The target is a pancrustacean glycine cleavage system H protein, the small lipoyl-bearing carrier that shuttles intermediates during glycine breakdown. The site of interest spans several strands, their adjoining loops and a nearby helix, mixing hydrophobic side chains with acidic ones.

The target sequence is: MAFKYSDKHEWVKLEGNVGTIGITHYAQDALGDVVFAQLPDVGTVIGSQDECGALESVKAASELFSPVSGKVVEKNSAVEESPGLINQSCYDKGWLFKLELADASELEKLMDEKTYEDFCKTDAH

The starting design is a helical minibinder of 63 residues: SEEIREQYQEQIDDLMEQMRLEMVALMKKNKGLSKRERMAIAEVAAAPFREAIARLKELKAAQ

Predicted structure:
Amino acid sequence: MAFKYSDKHEWVKLEGNVGTIGITHYAQDALGDVVFAQLPDVGTVIGSQDECGALESVKAASELFSPVSGKVVEKNSAVEESPGLINQSCYDKGWLFKLELADASELEKLMDEKTYEDFCKTDAH
Amino acid sequence: SEEIREQYQEQIDDLMEQMRLEMVALMKKNKGLSKRERMAIAEVAAAPFREAIARLKELKAAQ
Repeated sequence: MAFKYSDKHEWVKLEGNVGTIGITHYAQDALGDVVFAQLPDVGTVIGSQDECGALESVKAASELFSPVSGKVVEKNSAVEESPGLINQSCYDKGWLFKLELADASELEKLMDEKTYEDFCKTDAH
Repeated sequence: SEEIREQYQEQIDDLMEQMRLEMVALMKKNKGLSKRERMAIAEVAAAPFREAIARLKELKAAQ
């Protein structure tokens, strides 16, 4: 499945009814070296656009939001142990958590890759 | 020299790990607090680590 993107610089990859969530290359580059990740616990129910965790870097903190609604079925313990995986491999090994989606139609509101790339070009933040 | 740059990088890596462990400890200690409160505590605790890491990065770059 192709990735979908939010305006909070998060990506979603759908496999069956399970969505994997991470942050984009743009986001990890802006954060700098990540030293801590607060990920949502398995079993947590999250609504679309809800704050569900945090990343701490050598430069700043960033809140995590979920681009879609669902129940957390997995979190990436490798990222909690070695947060730099987010910088090294944000689209692969540095994924953050997985949700069993409550409403797959929410993916239709997210950006495709081209729209997201255009969004990043105009994002002054 | 290369050896001096490596020594600075080792110090940076050590501080990043100390910062990580401090953040883990703070989250455990403050589980009863709201997310907003925990983030505020974390930001206060992070500041001296960020200052020290930034200083070491400057020293390494000057080599």

Every structure and binding outcome here is computed, not measured. Each variant is made from the best design so far, the incumbent, and compared with it.

At the start, the binder's first helix lies across the target's V35 and F36. Its second helix runs past the target's E56 to A60 and also reaches the target's D33.

Does R50->L improve recognition of the target? On the second helix, R50 forms a salt bridge with the target's E56, hydrogen bonds to the backbone of S57 and A60, and lies along V58, K59 and A60. No, predicted recognition is about the same, and the starting design stays. The leucine has no lasting contact, and the binder adopts a different pose, so the tie does not show that arginine is dispensable in the original one.

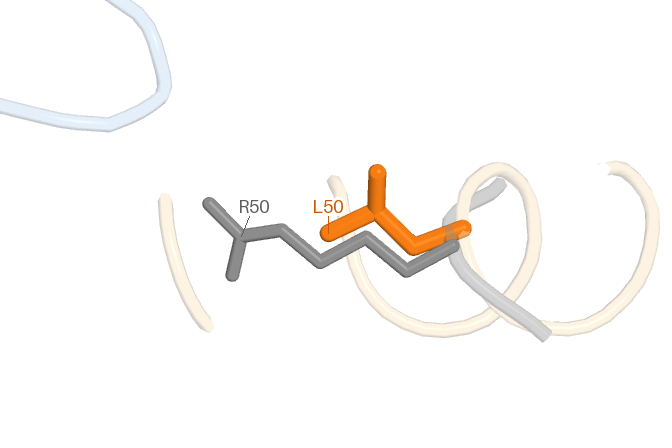
R50->L with the old binder laid onto the new pose, the old side chain gray and the new one orange; target residues, blue in close-ups, are too distant to be drawn here. In every panel, a dashed line is a polar contact in that particular model; the text counts only contacts that most of the models share.

Is it true that M39->Y, at a second-helix position with no steady target contact, would leave binding unaffected? No, binding is predicted to drop. The variant cannot be placed reliably on the target. A rigid ring may be harder to accommodate than methionine, but the contacts do not explain the loss.

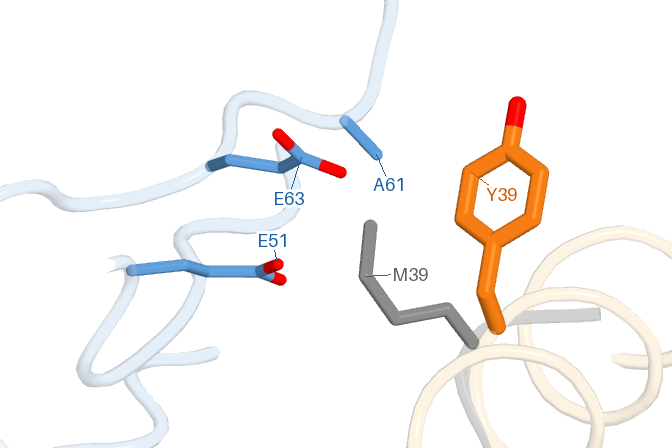
M39->Y laid onto the earlier design's pose, with target residues E51, A61 and E63.

Is the M16->K variant predicted to be the better binder? M16, on the first helix, rests against the target's D33, V35 and V58. No, it is predicted worse, and its pose is uncertain. Lysine could in principle pair with D33, but putting a charge beside the valines probably costs more than that would return.

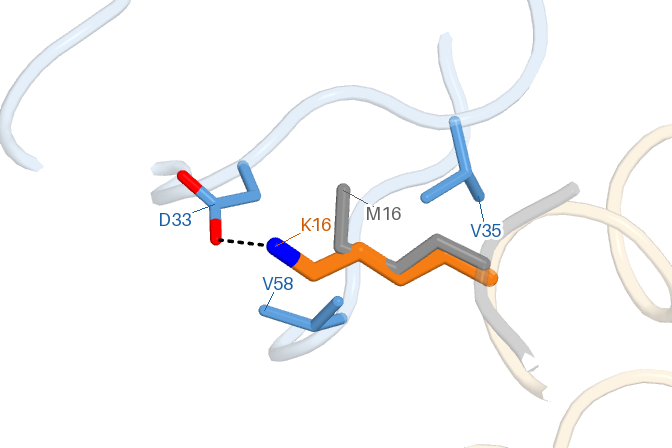
M16->K with target residues D33, V35 and V58.

The binder's E43, on the second helix, sits near the target's similarly charged E56. Assuming the E43->K variant were built, would it beat the incumbent? Probably not; it is expected to fall short. No dependable pose emerges. Reversing the charge looks helpful on paper, and the contacts leave the decline unexplained.

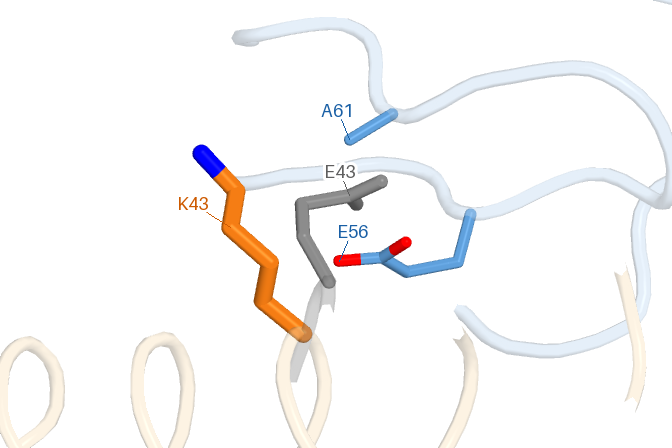
E43->K with target residues E56 and A61.

How does a variant with M19->G and E43->A stack up against the incumbent? M19, on the first helix, touches the target's V35, while E43 neighbors the target's E56. It is predicted to fall behind, with no well-defined pose. Glycine gives up a hydrophobic side chain and tends to loosen helices, which may contribute, although the two edits cannot be separated.

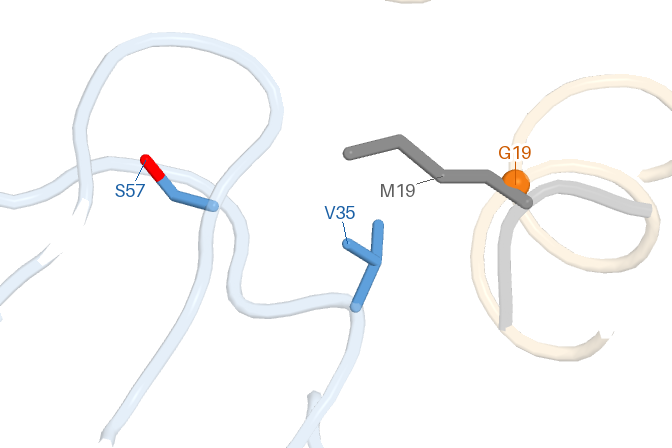
M19->G with target residues V35 and S57.

What happens to binding if we go with M27->Y, replacing a first-helix methionine that touches only the target's F36? Predicted binding improves greatly, and this variant becomes the incumbent.

The tyrosine keeps the contact with F36, extends across the target's Q38, A54 and E56, and hydrogen bonds to E56. Elsewhere, the binder's M23 now meets the target's E56, and the binder's R38 hydrogen bonds to the target's Q38. Tyrosine probably suits this mixed surface because its ring covers nonpolar atoms on the strands while its hydroxyl offers the acid a partner.

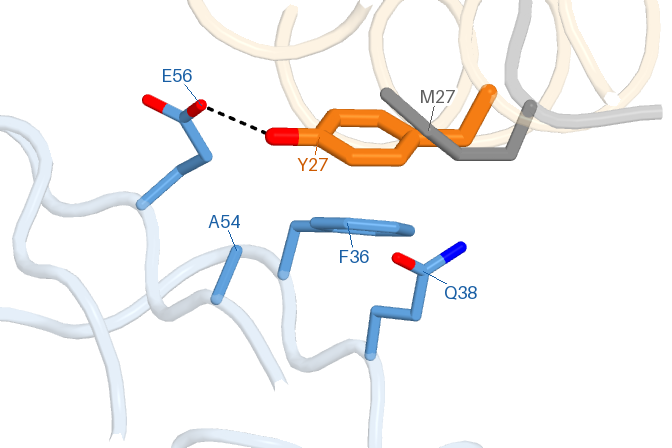
M27->Y with target residues F36, Q38, A54 and E56.

Does M23->K confer better recognition? M23 sits a helical turn from the new tyrosine, against the target's F36 and E56. No, predicted recognition worsens sharply, and the binder has no reliable placement. Even with an acid nearby, a charged tip seems a poor substitute for methionine against the phenylalanine ring.

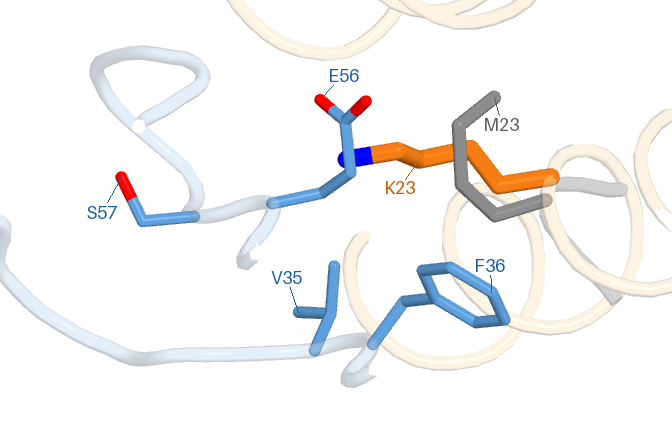
M23->K laid onto the earlier design's pose, with target residues V35, F36, E56 and S57.

Would R20->H together with N30->Y leave binding unaffected? Both are on the first helix, where R20 now touches the target's V35 and N30 has no regular partner. No, modelled binding rises, and both edits are carried forward.

H20 hydrogen bonds to the backbone of the target's V35 and leans on its P83, while the binder's E43 gains contact with the target's A61. Y30 makes no steady contact. A compact ring that satisfies a backbone group makes histidine the more obvious explanation, but neither edit is tested alone.

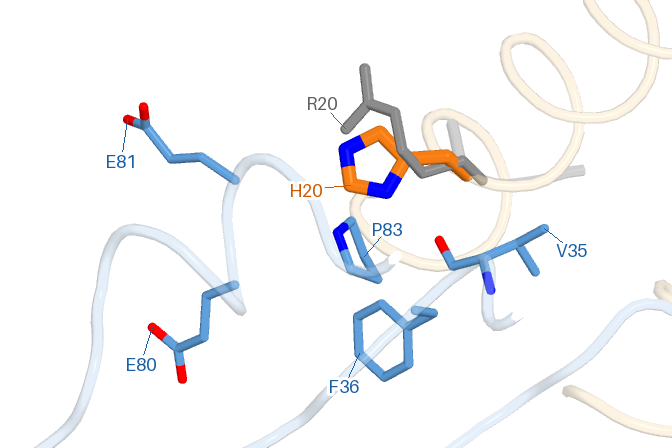
R20->H with target residues V35, F36, E80, E81 and P83.

In this incumbent, K35 on the second helix touches the target's C52. Is the K35->L variant predicted to bind better? Yes, it is, and it takes over as the incumbent.

The leucine settles against the target's G53. Glycine leaves the strand's backbone exposed, and a nonpolar side chain may cover it more comfortably than lysine does. The binder's R38 loses its hydrogen bond to the target's Q38, and the binder's E43 no longer sits by the target's E56 or A61, so reduced charge repulsion could also play a part.

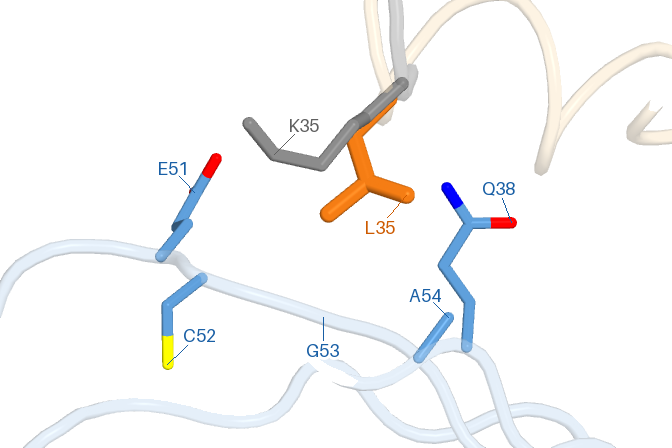
K35->L with target residues Q38, E51, C52, G53 and A54.

If the R50->H variant were built, would it beat the incumbent? R50 still pairs with the target's E56 and holds the stretch from S57 to A60. Probably not; it is predicted to fall far short. Histidine retains only a contact with the target's V58. Shorter and mostly neutral, it apparently cannot supply the salt bridge and backbone hydrogen bonds. Leucine lacks them too, but its tie came in an earlier design and with a change of pose.

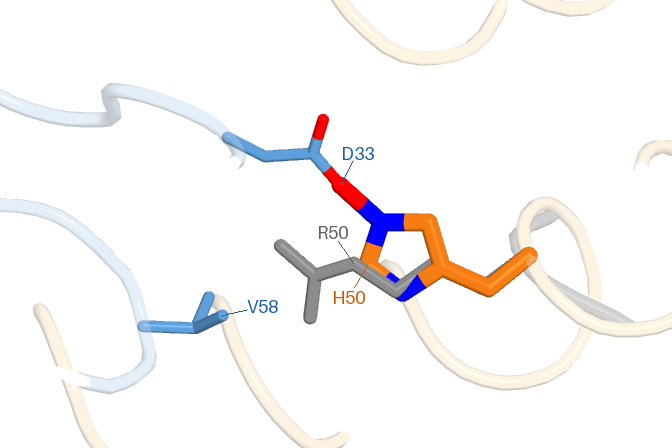
R50->H with the old binder laid onto the new pose, showing target residues D33 and V58.

How does the combination of H20->F and M23->K compare with the incumbent? H20 engages the target's V35 backbone and P83, and M23 lies against the target's F36 and E56. It comes out far behind in predicted binding, without a trustworthy pose. Phenylalanine cannot make histidine's hydrogen bond, but M23->K has already done heavy damage alone, so the cost of H20->F is unknown.

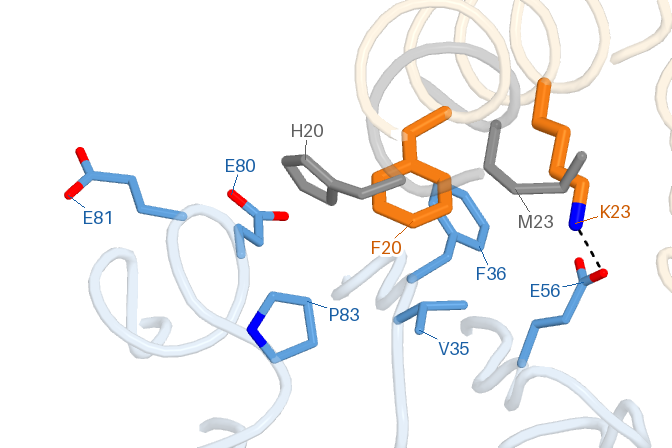
H20->F and M23->K with target residues V35, F36, E56, E80, E81 and P83.

What happens with Y27->M and K57->D together? Y27 spans the target's F36, Q38, A54 and E56, while K57, on the second helix, forms a salt bridge with the target's D33. Computed binding gets much weaker.

Methionine reaches only F36, and the aspartate has no stable partner. The binder's L35 picks up the target's C52, and the binder's E43 is again close to the target's E56. Undoing the tyrosine probably hurts, given its earlier gain, and so may losing the salt bridge, but their shares are unresolved.

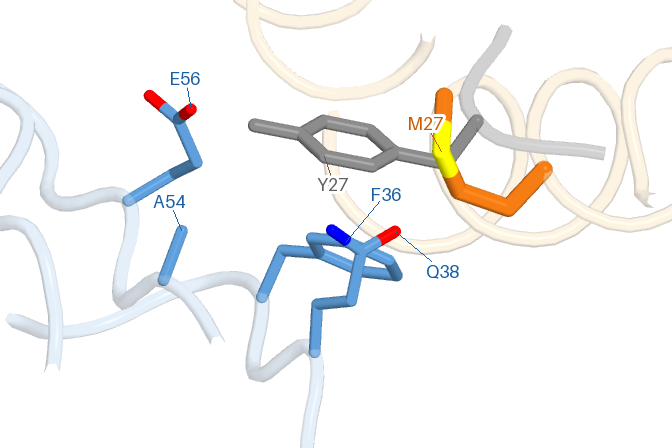
Y27->M with target residues F36, Q38, A54 and E56.

Does M23->K alone improve recognition now that the binder carries H20, Y30 and L35? The methionine still contacts the target's F36 and E56. No, predicted recognition is again far worse, and the pose is unsettled. The intervening gains do not appear to make a charge any more acceptable here.

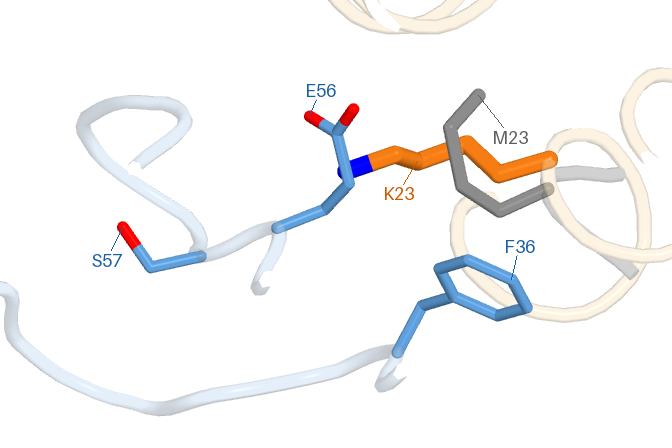
M23->K laid onto the earlier design's pose, with target residues F36, E56 and S57.

Is it true that Y27->E would leave binding unchanged? The tyrosine covers the target's F36, Q38 and A54 and hydrogen bonds to its E56. No, binding is expected to drop.

Glutamate still touches F36 and Q38, and hydrogen bonds to Q38, but gives up A54 and E56. The binder's M23 also loses the target's E56, while the binder's E43 ends up near that acid. Taken with the methionine results, this suggests that the position rewards both a broad ring and a hydrogen bond donor for E56.

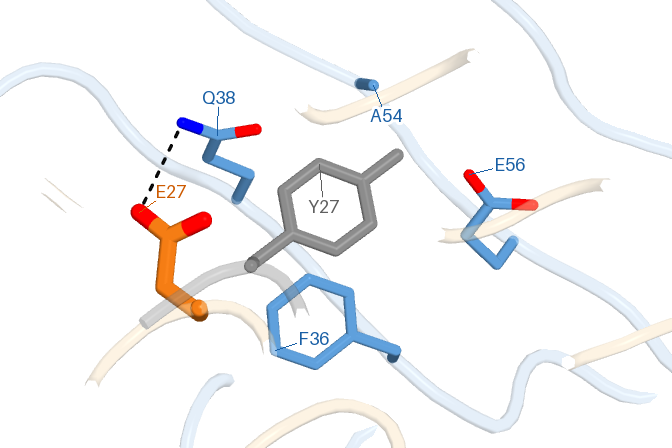
Y27->E with target residues F36, Q38, A54 and E56.

Is a variant with A42->S and R50->F predicted to be the better binder? On the second helix, A42 just grazes the target's E56, while R50 pairs with that acid and grips the following loop. No, it is predicted far worse, and no convincing pose is found. Phenylalanine has neither arginine's charge nor its hydrogen bond donors, a plausible cause, though the serine may contribute.

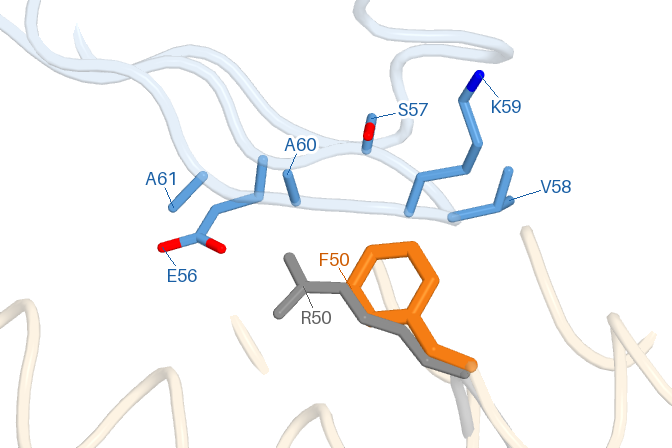
R50->F laid onto the earlier design's pose, with target residues E56, S57, V58, K59, A60 and A61.

V24, on the first helix, touches the target's F36. Assuming the V24->E variant were built, would it beat the incumbent? Probably not; the two are predicted to be about even, and valine stays. Glutamate keeps the F36 contact, perhaps using its nonpolar stem while its charge points toward water.

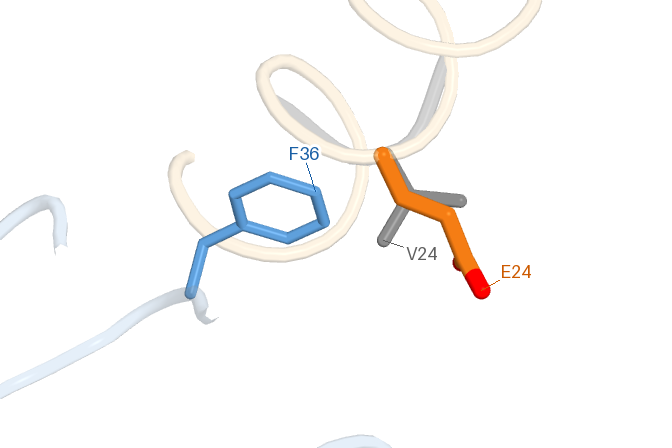
V24->E with target residue F36.

How does M23->A, which shortens the side chain lying against the target's F36 and E56, stack up against the incumbent? It is predicted to be far behind, and its placement is unclear. Alanine adds no charge and is comfortable in helices, so the loss suggests that methionine's length and nonpolar bulk matter in themselves.

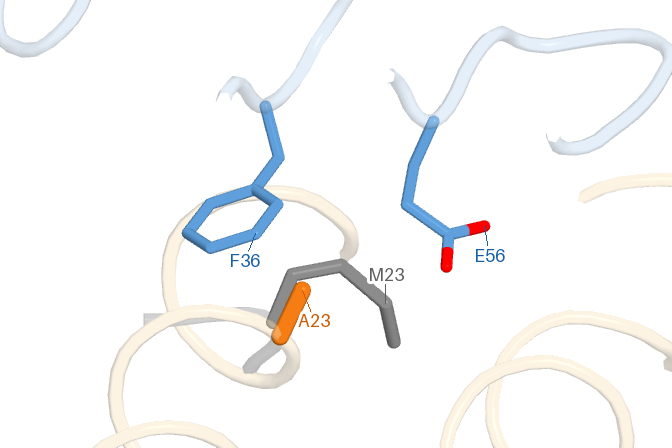
M23->A laid onto the earlier design's pose, with target residues F36 and E56.

What happens to binding with L35->Y and R50->D? L35 covers the target's G53, and R50 engages the target's E56 through A60. Modelled binding weakens greatly, leaving no credible pose. Aspartate puts a short, negative side chain where a long, positive one met an acid, which is probably unfavorable. The tyrosine's own effect cannot be read from this pair.

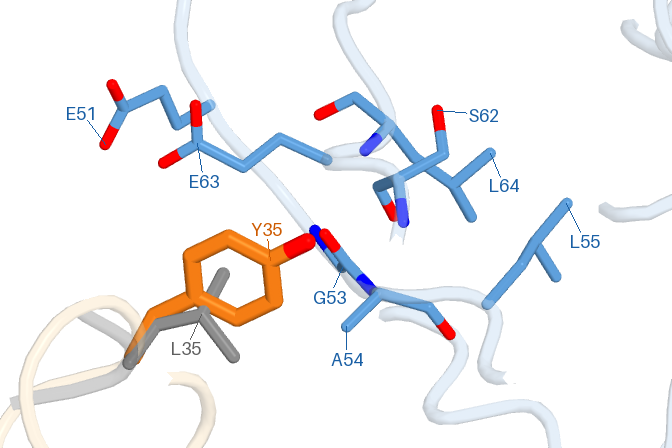
L35->Y laid onto the earlier design's pose, with target residues including G53, A54, S62 and E63.

Do M23->Y and M39->N together improve recognition? M23 meets the target's F36 and E56, and in this incumbent M39 rests on the target's A54, S62 and E63. No, predicted recognition falls steeply, and the binder cannot be positioned with confidence. Tyrosine may crowd a space that flexible methionine fits, and asparagine may be too short and polar to cover the strands. Either or both could be responsible.

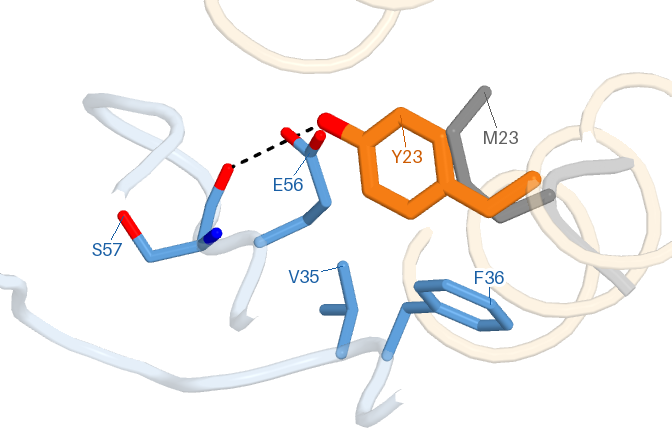
M23->Y with target residues V35, F36, E56 and S57.

The best design overall carries M27->Y, R20->H, N30->Y and K35->L. It is predicted to bind far better than the start, with a confidently modelled interface.

Its sequence is: SEEIREQYQEQIDDLMEQMHLEMVALYKKYKGLSLRERMAIAEVAAAPFREAIARLKELKAAQ

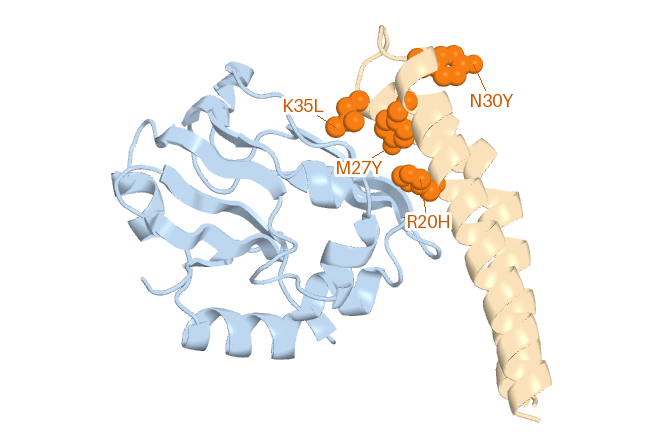
The whole final complex, with the target pale blue, the binder pale orange and the side chains that differ from the start as orange spheres.

The predictions favor a binder whose first helix covers the target's V35 and F36 with largely nonpolar side chains. Tyrosine at binder position 27 gives the clearest gain, spanning the strands and hydrogen bonding to the target's E56. Methionine is preferred at binder positions 16 and 23, and perhaps at 19 and 39. The binder's H20 adds a hydrogen bond to the target's backbone, although its benefit is seen only alongside Y30. Position 24 is more forgiving, accepting valine or glutamate.

On the second helix, the favored design places leucine 35 over the target's G53 and arginine 50 against the target's E56 and the backbone beyond it. The binder's I53 meets the target's V58, and its K57 pairs with the target's D33, though neither is tested alone.

The predictions argue against lysine at binder positions 16 and 23, shrinking 23 to alanine, tyrosine at 39, giving up the tyrosine at 27, and replacing R50 in this pose. They also caution against choosing by charge alone: lysine at 16, 23 or 43 is introduced near a target acid, yet each lowers predicted binding.